Side-chain replacements in a minibinder against Sortase B

The target was Sortase B from Eubacteriales, and the starting design was a 64-residue minibinder. The structures and effects described here all came from modelling, and none was checked by experiment.

Target sequence: MISPLERYAELFSMNNDMAGWIQIEDTPINYPVMYTPDNPDYYLKHNFYKESSAYGVPYIAEHCDPMEPSDNVIIYGHHMNNGSIFAGLMNYEDRDFYERHKTVRFDTLTETAEYEVIAVFKTTVYDDTGFKFYLFSHAETEKEFTDYVEQCRELALYDTGVTAEYGDKLLTLSTCEYSNTNGRLVVVAKKI

Starting design: VDTNAKYDFSGFSKYELRVLFVGSVFFVMKSKNKESDDAKVANNILKQVIAFSKENGIKSLFED

The binder laid two helices against the target's N-terminal helix and nearby loops. From binder helix 1, F21, V22, V25, F26, V28 and M29 covered a largely nonpolar surface including target A9, F12, M67, L109 and T110, while K30 paired with target D65 and E68. On helix 2, N43 hydrogen-bonded to target S13 and N16, L46 and I50 added packing, and K54 formed a salt bridge with target E10. The binder's tail reached target L5 and E6. Every replacement below is in the binder, and each variant is compared with the baseline, the best design up to that point.

1. With V28L+N43D, predicted affinity fell. On helix 1, L28 met target F12 and N16 just as valine had. On helix 2, D43 kept the hydrogen bond to target N16 but lost the packing and backbone hydrogen bond at S13. Aspartate lacks asparagine's donor group, a plausible cause, although the two replacements were not separated.

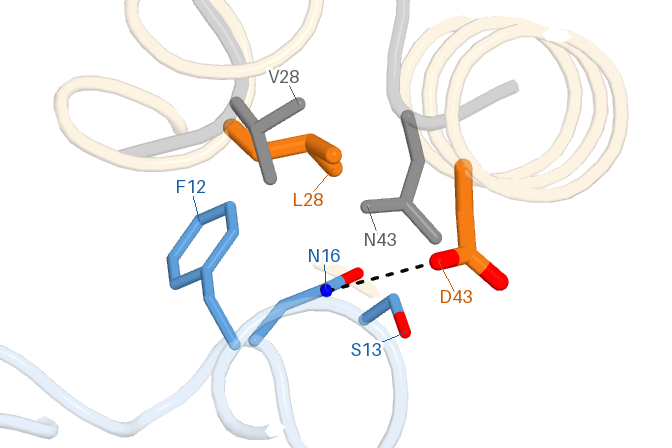
N43D and V28L beside target F12, S13 and N16, with old side chains gray, new ones orange and target residues blue. Throughout, dashed lines are the polar contacts of just the one model drawn; the text goes by what most predictions agree on, which may be fewer bonds.

2. K34Q+S60L, both in loops, was predicted to be very harmful. Binder K34 had rested against target N16, and S60 had only grazed target S3 and E6. The variant could not be placed reliably on the target, so there were no new contacts to explain the loss.

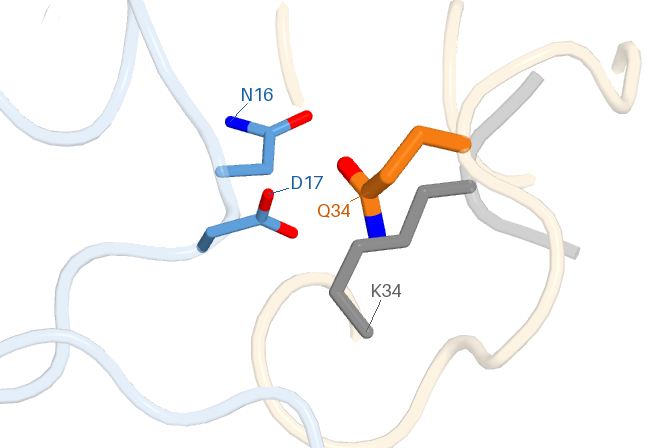
K34Q near target N16 and D17, with the variant laid onto the earlier design's pose.

3. V28I+K54R increased predicted affinity and became the baseline. I28 still packed against target F12 and N16, and R54 on helix 2 kept the salt bridge to target E10. Isoleucine's extra carbon may have filled the space better, or arginine's broad charged group may have suited the glutamate, but the unchanged partners did not say which.

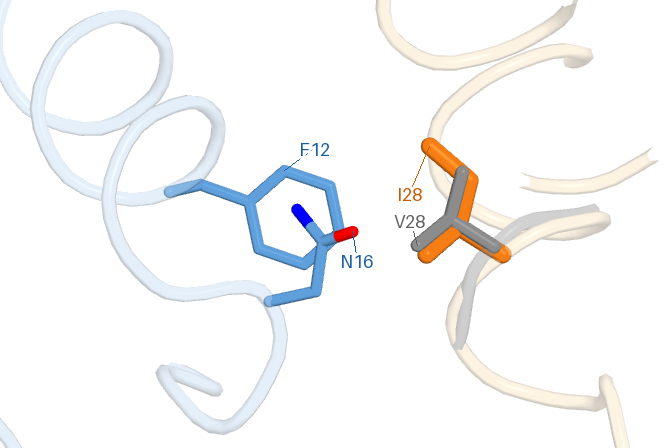
V28I next to target F12 and N16.

4. The modelled interface deteriorated with G23A+F26L, both on helix 1. Position 23 had no stable target contact as either residue. Binder F26 had packed against target M67, which the smaller leucine hardly reached, so the loss of the ring was the likelier cause.

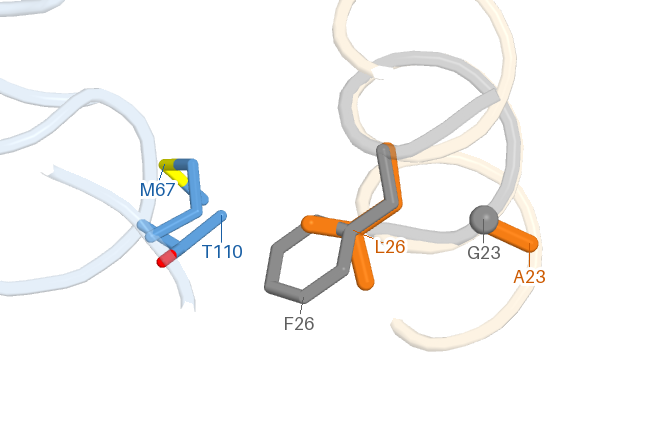
F26L and G23A with target M67 and T110.

5. For F21K+I28V, predicted affinity decreased. Binder F21 had covered target E6 and A9, whereas K21 touched only A9; V28 kept the same partners as isoleucine. The binder shifted, gaining a salt bridge from its R18 to target E6 but losing helix 1 packing on target M67, L109 and T110. A charge probably suited this nonpolar face poorly, though undoing V28I may also have mattered.

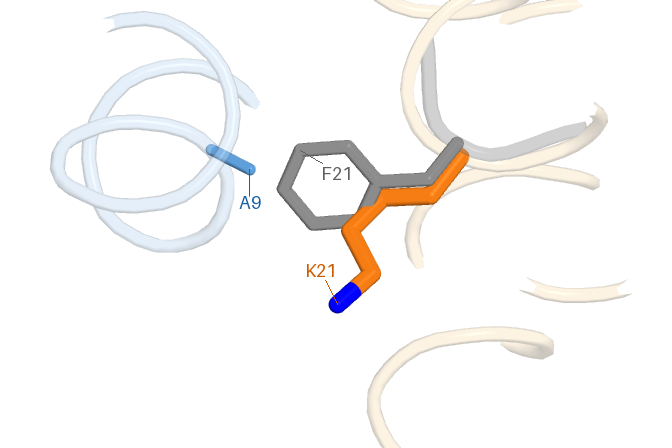
F21K at target A9, with the old binder laid onto the new pose.

6. V22I+R54I was predicted to be harmful. On helix 1, I22 lay against target T110 as valine had. I54, short and uncharged, could not replace arginine's salt bridge and scarcely met target E10, which suggested that a positive charge was useful here.

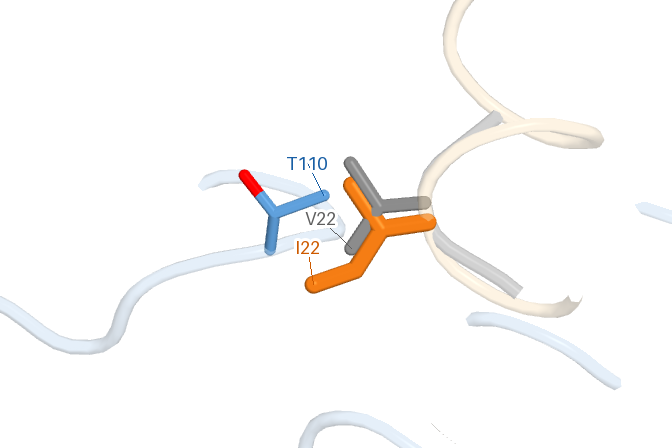
V22I beside target T110.

7. After F21I+S60A, predicted affinity fell sharply. I21 lost phenylalanine's packing on target E6 and only brushed A9, while A60 made no lasting contact. The binder moved, and its K30 lost the salt bridge to target D65. Isoleucine branches close to the backbone and may have been the wrong shape to reach across the target helix.

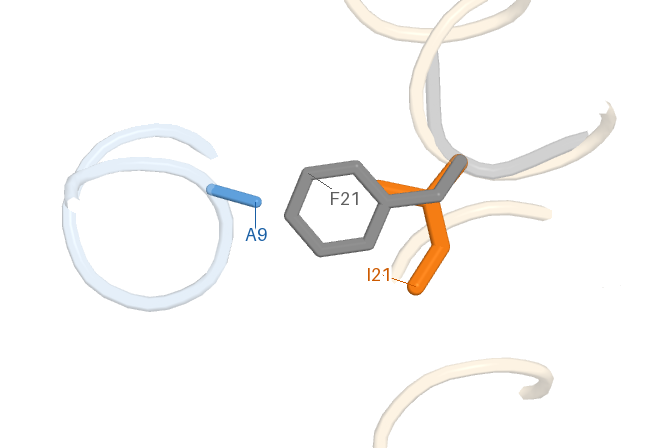
F21I near target A9, with the old binder laid onto the new pose.

8. N43T+L46I+F62V caused a large drop in predicted affinity. In the baseline, N43 had bonded to target S13 and N16, L46 had packed on target F12, and F62 in the tail had lain against target L5 and T110. No trustworthy pose emerged for the variant. Three residues with less reach may have weakened several anchors at once, but none could be singled out.

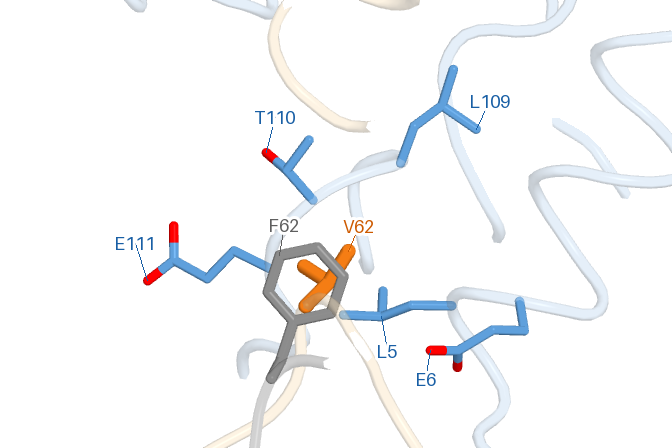
F62V among target L5, E6, L109, T110 and E111, with the variant laid onto the earlier design's pose.

9. Predicted affinity went down with K30E+L46M. On helix 1, K30 had paired with target D65 and packed on M67; E30 instead put a negative charge close to that aspartate. M46 kept leucine's contact with target F12 and added S13. Repulsion was the simplest reading, though methionine may have shared the blame.

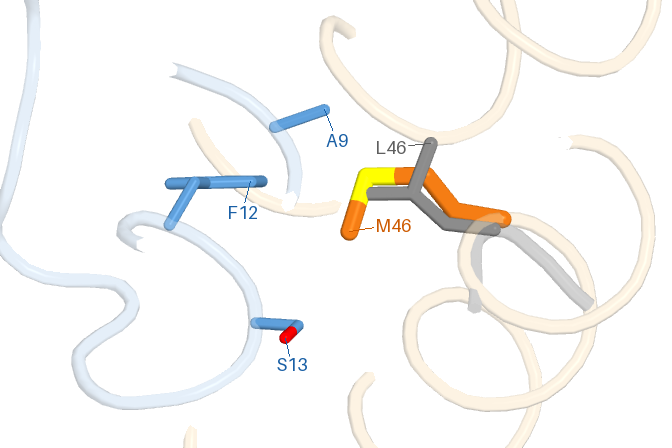
L46M facing target A9, F12 and S13.

10. With D38L+S53K, both on helix 2, the modelled interface improved, and the pair was carried forward. Neither original residue had held a contact with the target, nor did L38, but K53 formed a salt bridge with target E6. Helix 1 gained packing on target L5 while giving up some elsewhere. The new charge pair was the visible explanation, although an indirect effect of L38 remained possible.

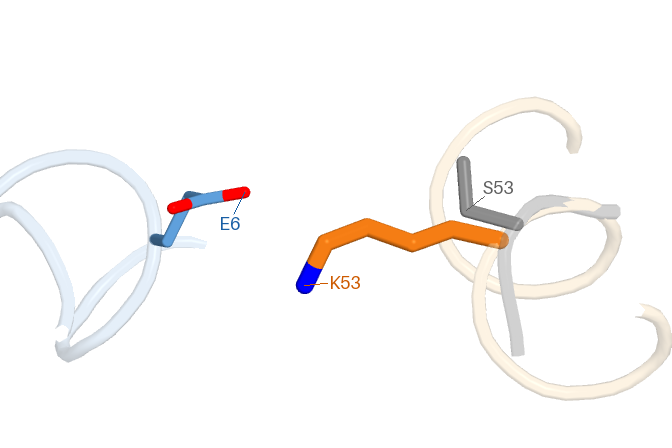
S53K and target E6, with the old binder laid onto the new pose.

11. N43V+L46M was predicted to be strongly harmful. M46 packed on target F12 and S13, as leucine did in this baseline. V43, whose side chain cannot hydrogen-bond, lost both bonds to target S13 and N16 and was left skimming N16. That pointed to the asparagine, with the caveat that L46M had also appeared in losing variant 9.

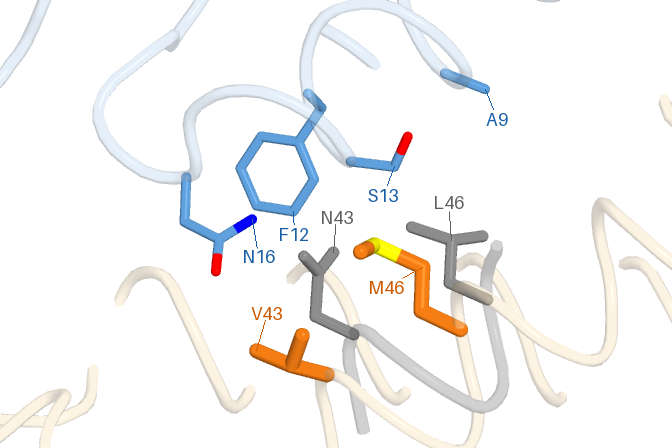
L46M and N43V with target A9, F12, S13 and N16.

12. With F21Y+I28R on helix 1, predicted affinity decreased greatly. Binder F21 had packed on target L5, E6 and A9, and I28 on target F12 and N16. The variant had no dependable pose. Adding a hydroxyl and a bulky charge to a nonpolar face could have been costly, but that was an inference from chemistry alone.

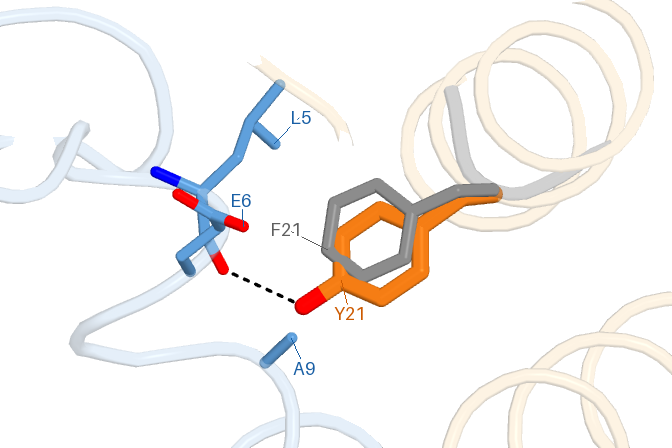
F21Y beside target L5, E6 and A9.

13. F21L+S60D+E63D raised predicted affinity, making it the new baseline. L21 kept the packing on target L5 and A9 but let go of E6. In the tail, D60 traded serine's hydrogen bond to target E6 for packing with like charges close together, and D63 lost glutamate's bond to the backbone of target M1. Binder I50 gained contact with target E10. These contacts did not readily explain the gain, though leucine may have fitted where isoleucine had not because it branches farther out.

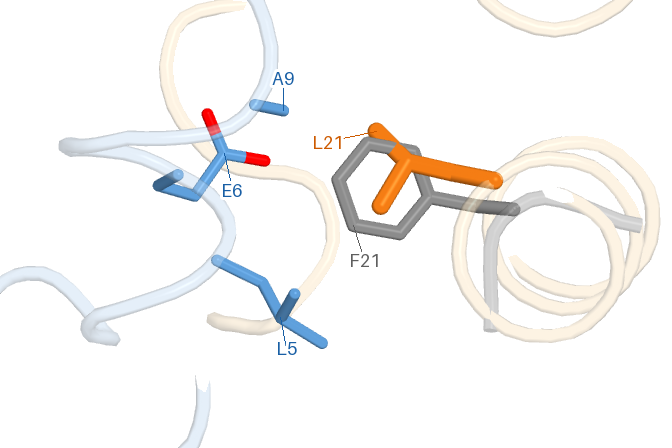
F21L against target L5, E6 and A9.

14. The modelled interface deteriorated badly with L46Y+L61K+F62Y. Where leucine had packed on target F12 and S13, Y46 reached L5, A9 and F12 and bonded to the L5 backbone. However, K61 lost the backbone hydrogen bond to target E6, and Y62 gave up phenylalanine's packing on target S3, L5 and E6. The pose shifted, perhaps because the larger residue at 46 displaced the tail or because the more polar tail no longer settled.

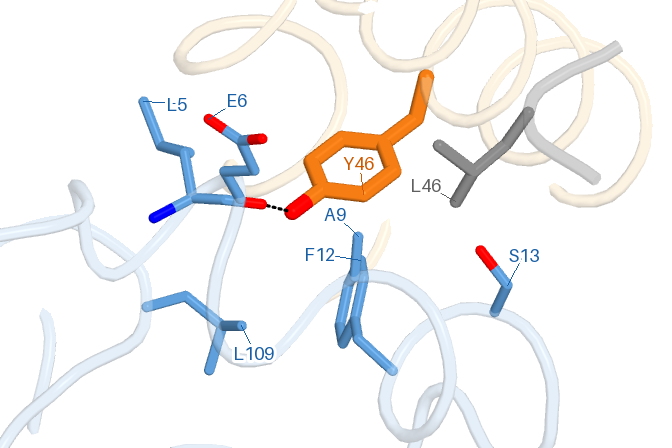
L46Y among target L5, E6, A9, F12, S13 and L109.

15. V1M+D60S was predicted to be harmless but no real help, so the baseline stayed. The binder's first residue made no stable target contact either way. S60 restored the hydrogen bond to target E6 and removed the like-charge pairing, while binder L21 and F62 lost contact with target L5. This near tie suggested that the gain in variant 13 owed more to F21L or E63D than to S60D.

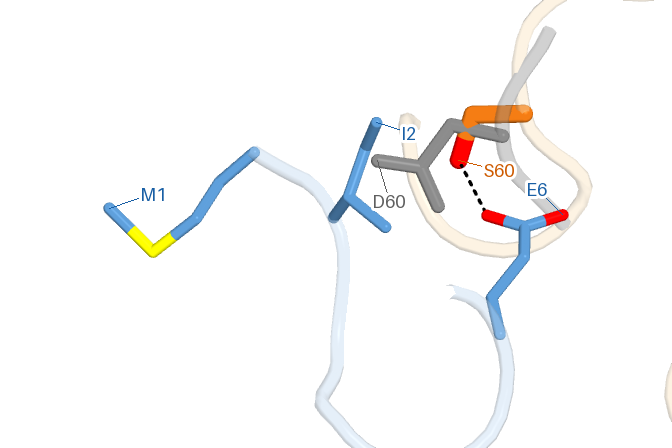
D60S near target M1, I2 and E6.

16. F26K+D60P lowered predicted affinity. Binder F26 had packed on target T110, whereas K26 only came within grazing distance of target L5. P60 packed on target I2 and E6 without aspartate's like charge, but binder F62 lost target S3 and L5. Removing the ring at 26 may have hurt, as in variant 4, or proline may have constrained the tail.

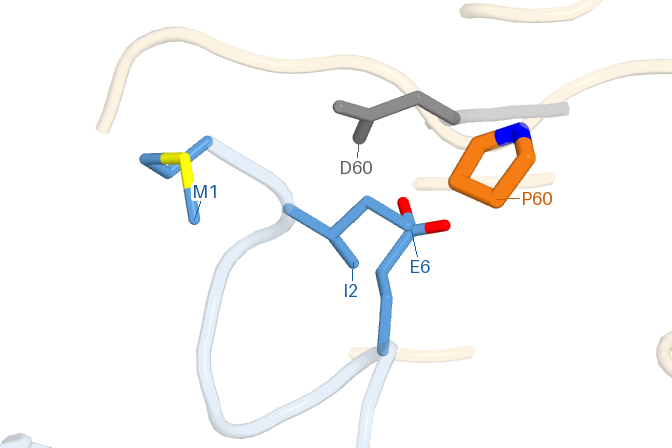
D60P near target M1, I2 and E6.

The best design overall was variant 13, which carried F21L+V28I+D38L+S53K+K54R+S60D+E63D relative to the start. Its predicted affinity was far higher than the starting design's, and its interface was modelled with confidence.

Final design: VDTNAKYDFSGFSKYELRVLLVGSVFFIMKSKNKESDLAKVANNILKQVIAFKRENGIKDLFDD

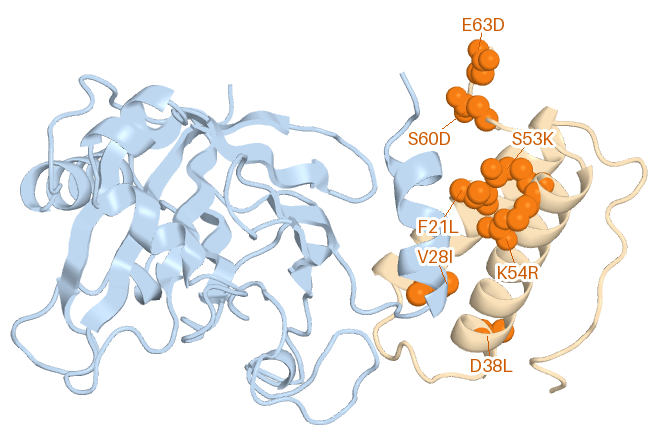
The final complex, with the target pale blue, the binder pale orange and side chains that differ from the start as orange spheres.

Since replacements always came in groups, the preferences at single positions remain inferences. The predictions favor a nonpolar helix 1 face over target L5, A9, F12, M67, L109 and T110, with leucine or phenylalanine at binder position 21, valine at 25, phenylalanine at 26, isoleucine at 28 and methionine at 29. On helix 2, they favor asparagine at 43 to bond with target S13 and N16, leucine at 46 against target F12, and positive side chains at 53 and 54 opposite target E6 and E10. In the tail, they favor keeping L61 and F62 against the start of the target helix, with either serine or aspartate at 60. They argue against charges at binder positions 21, 26 and 28, isoleucine at 21, an acid at 30 near target D65, and any replacement that gives up the hydrogen bonds at 43 or the salt bridge at 54.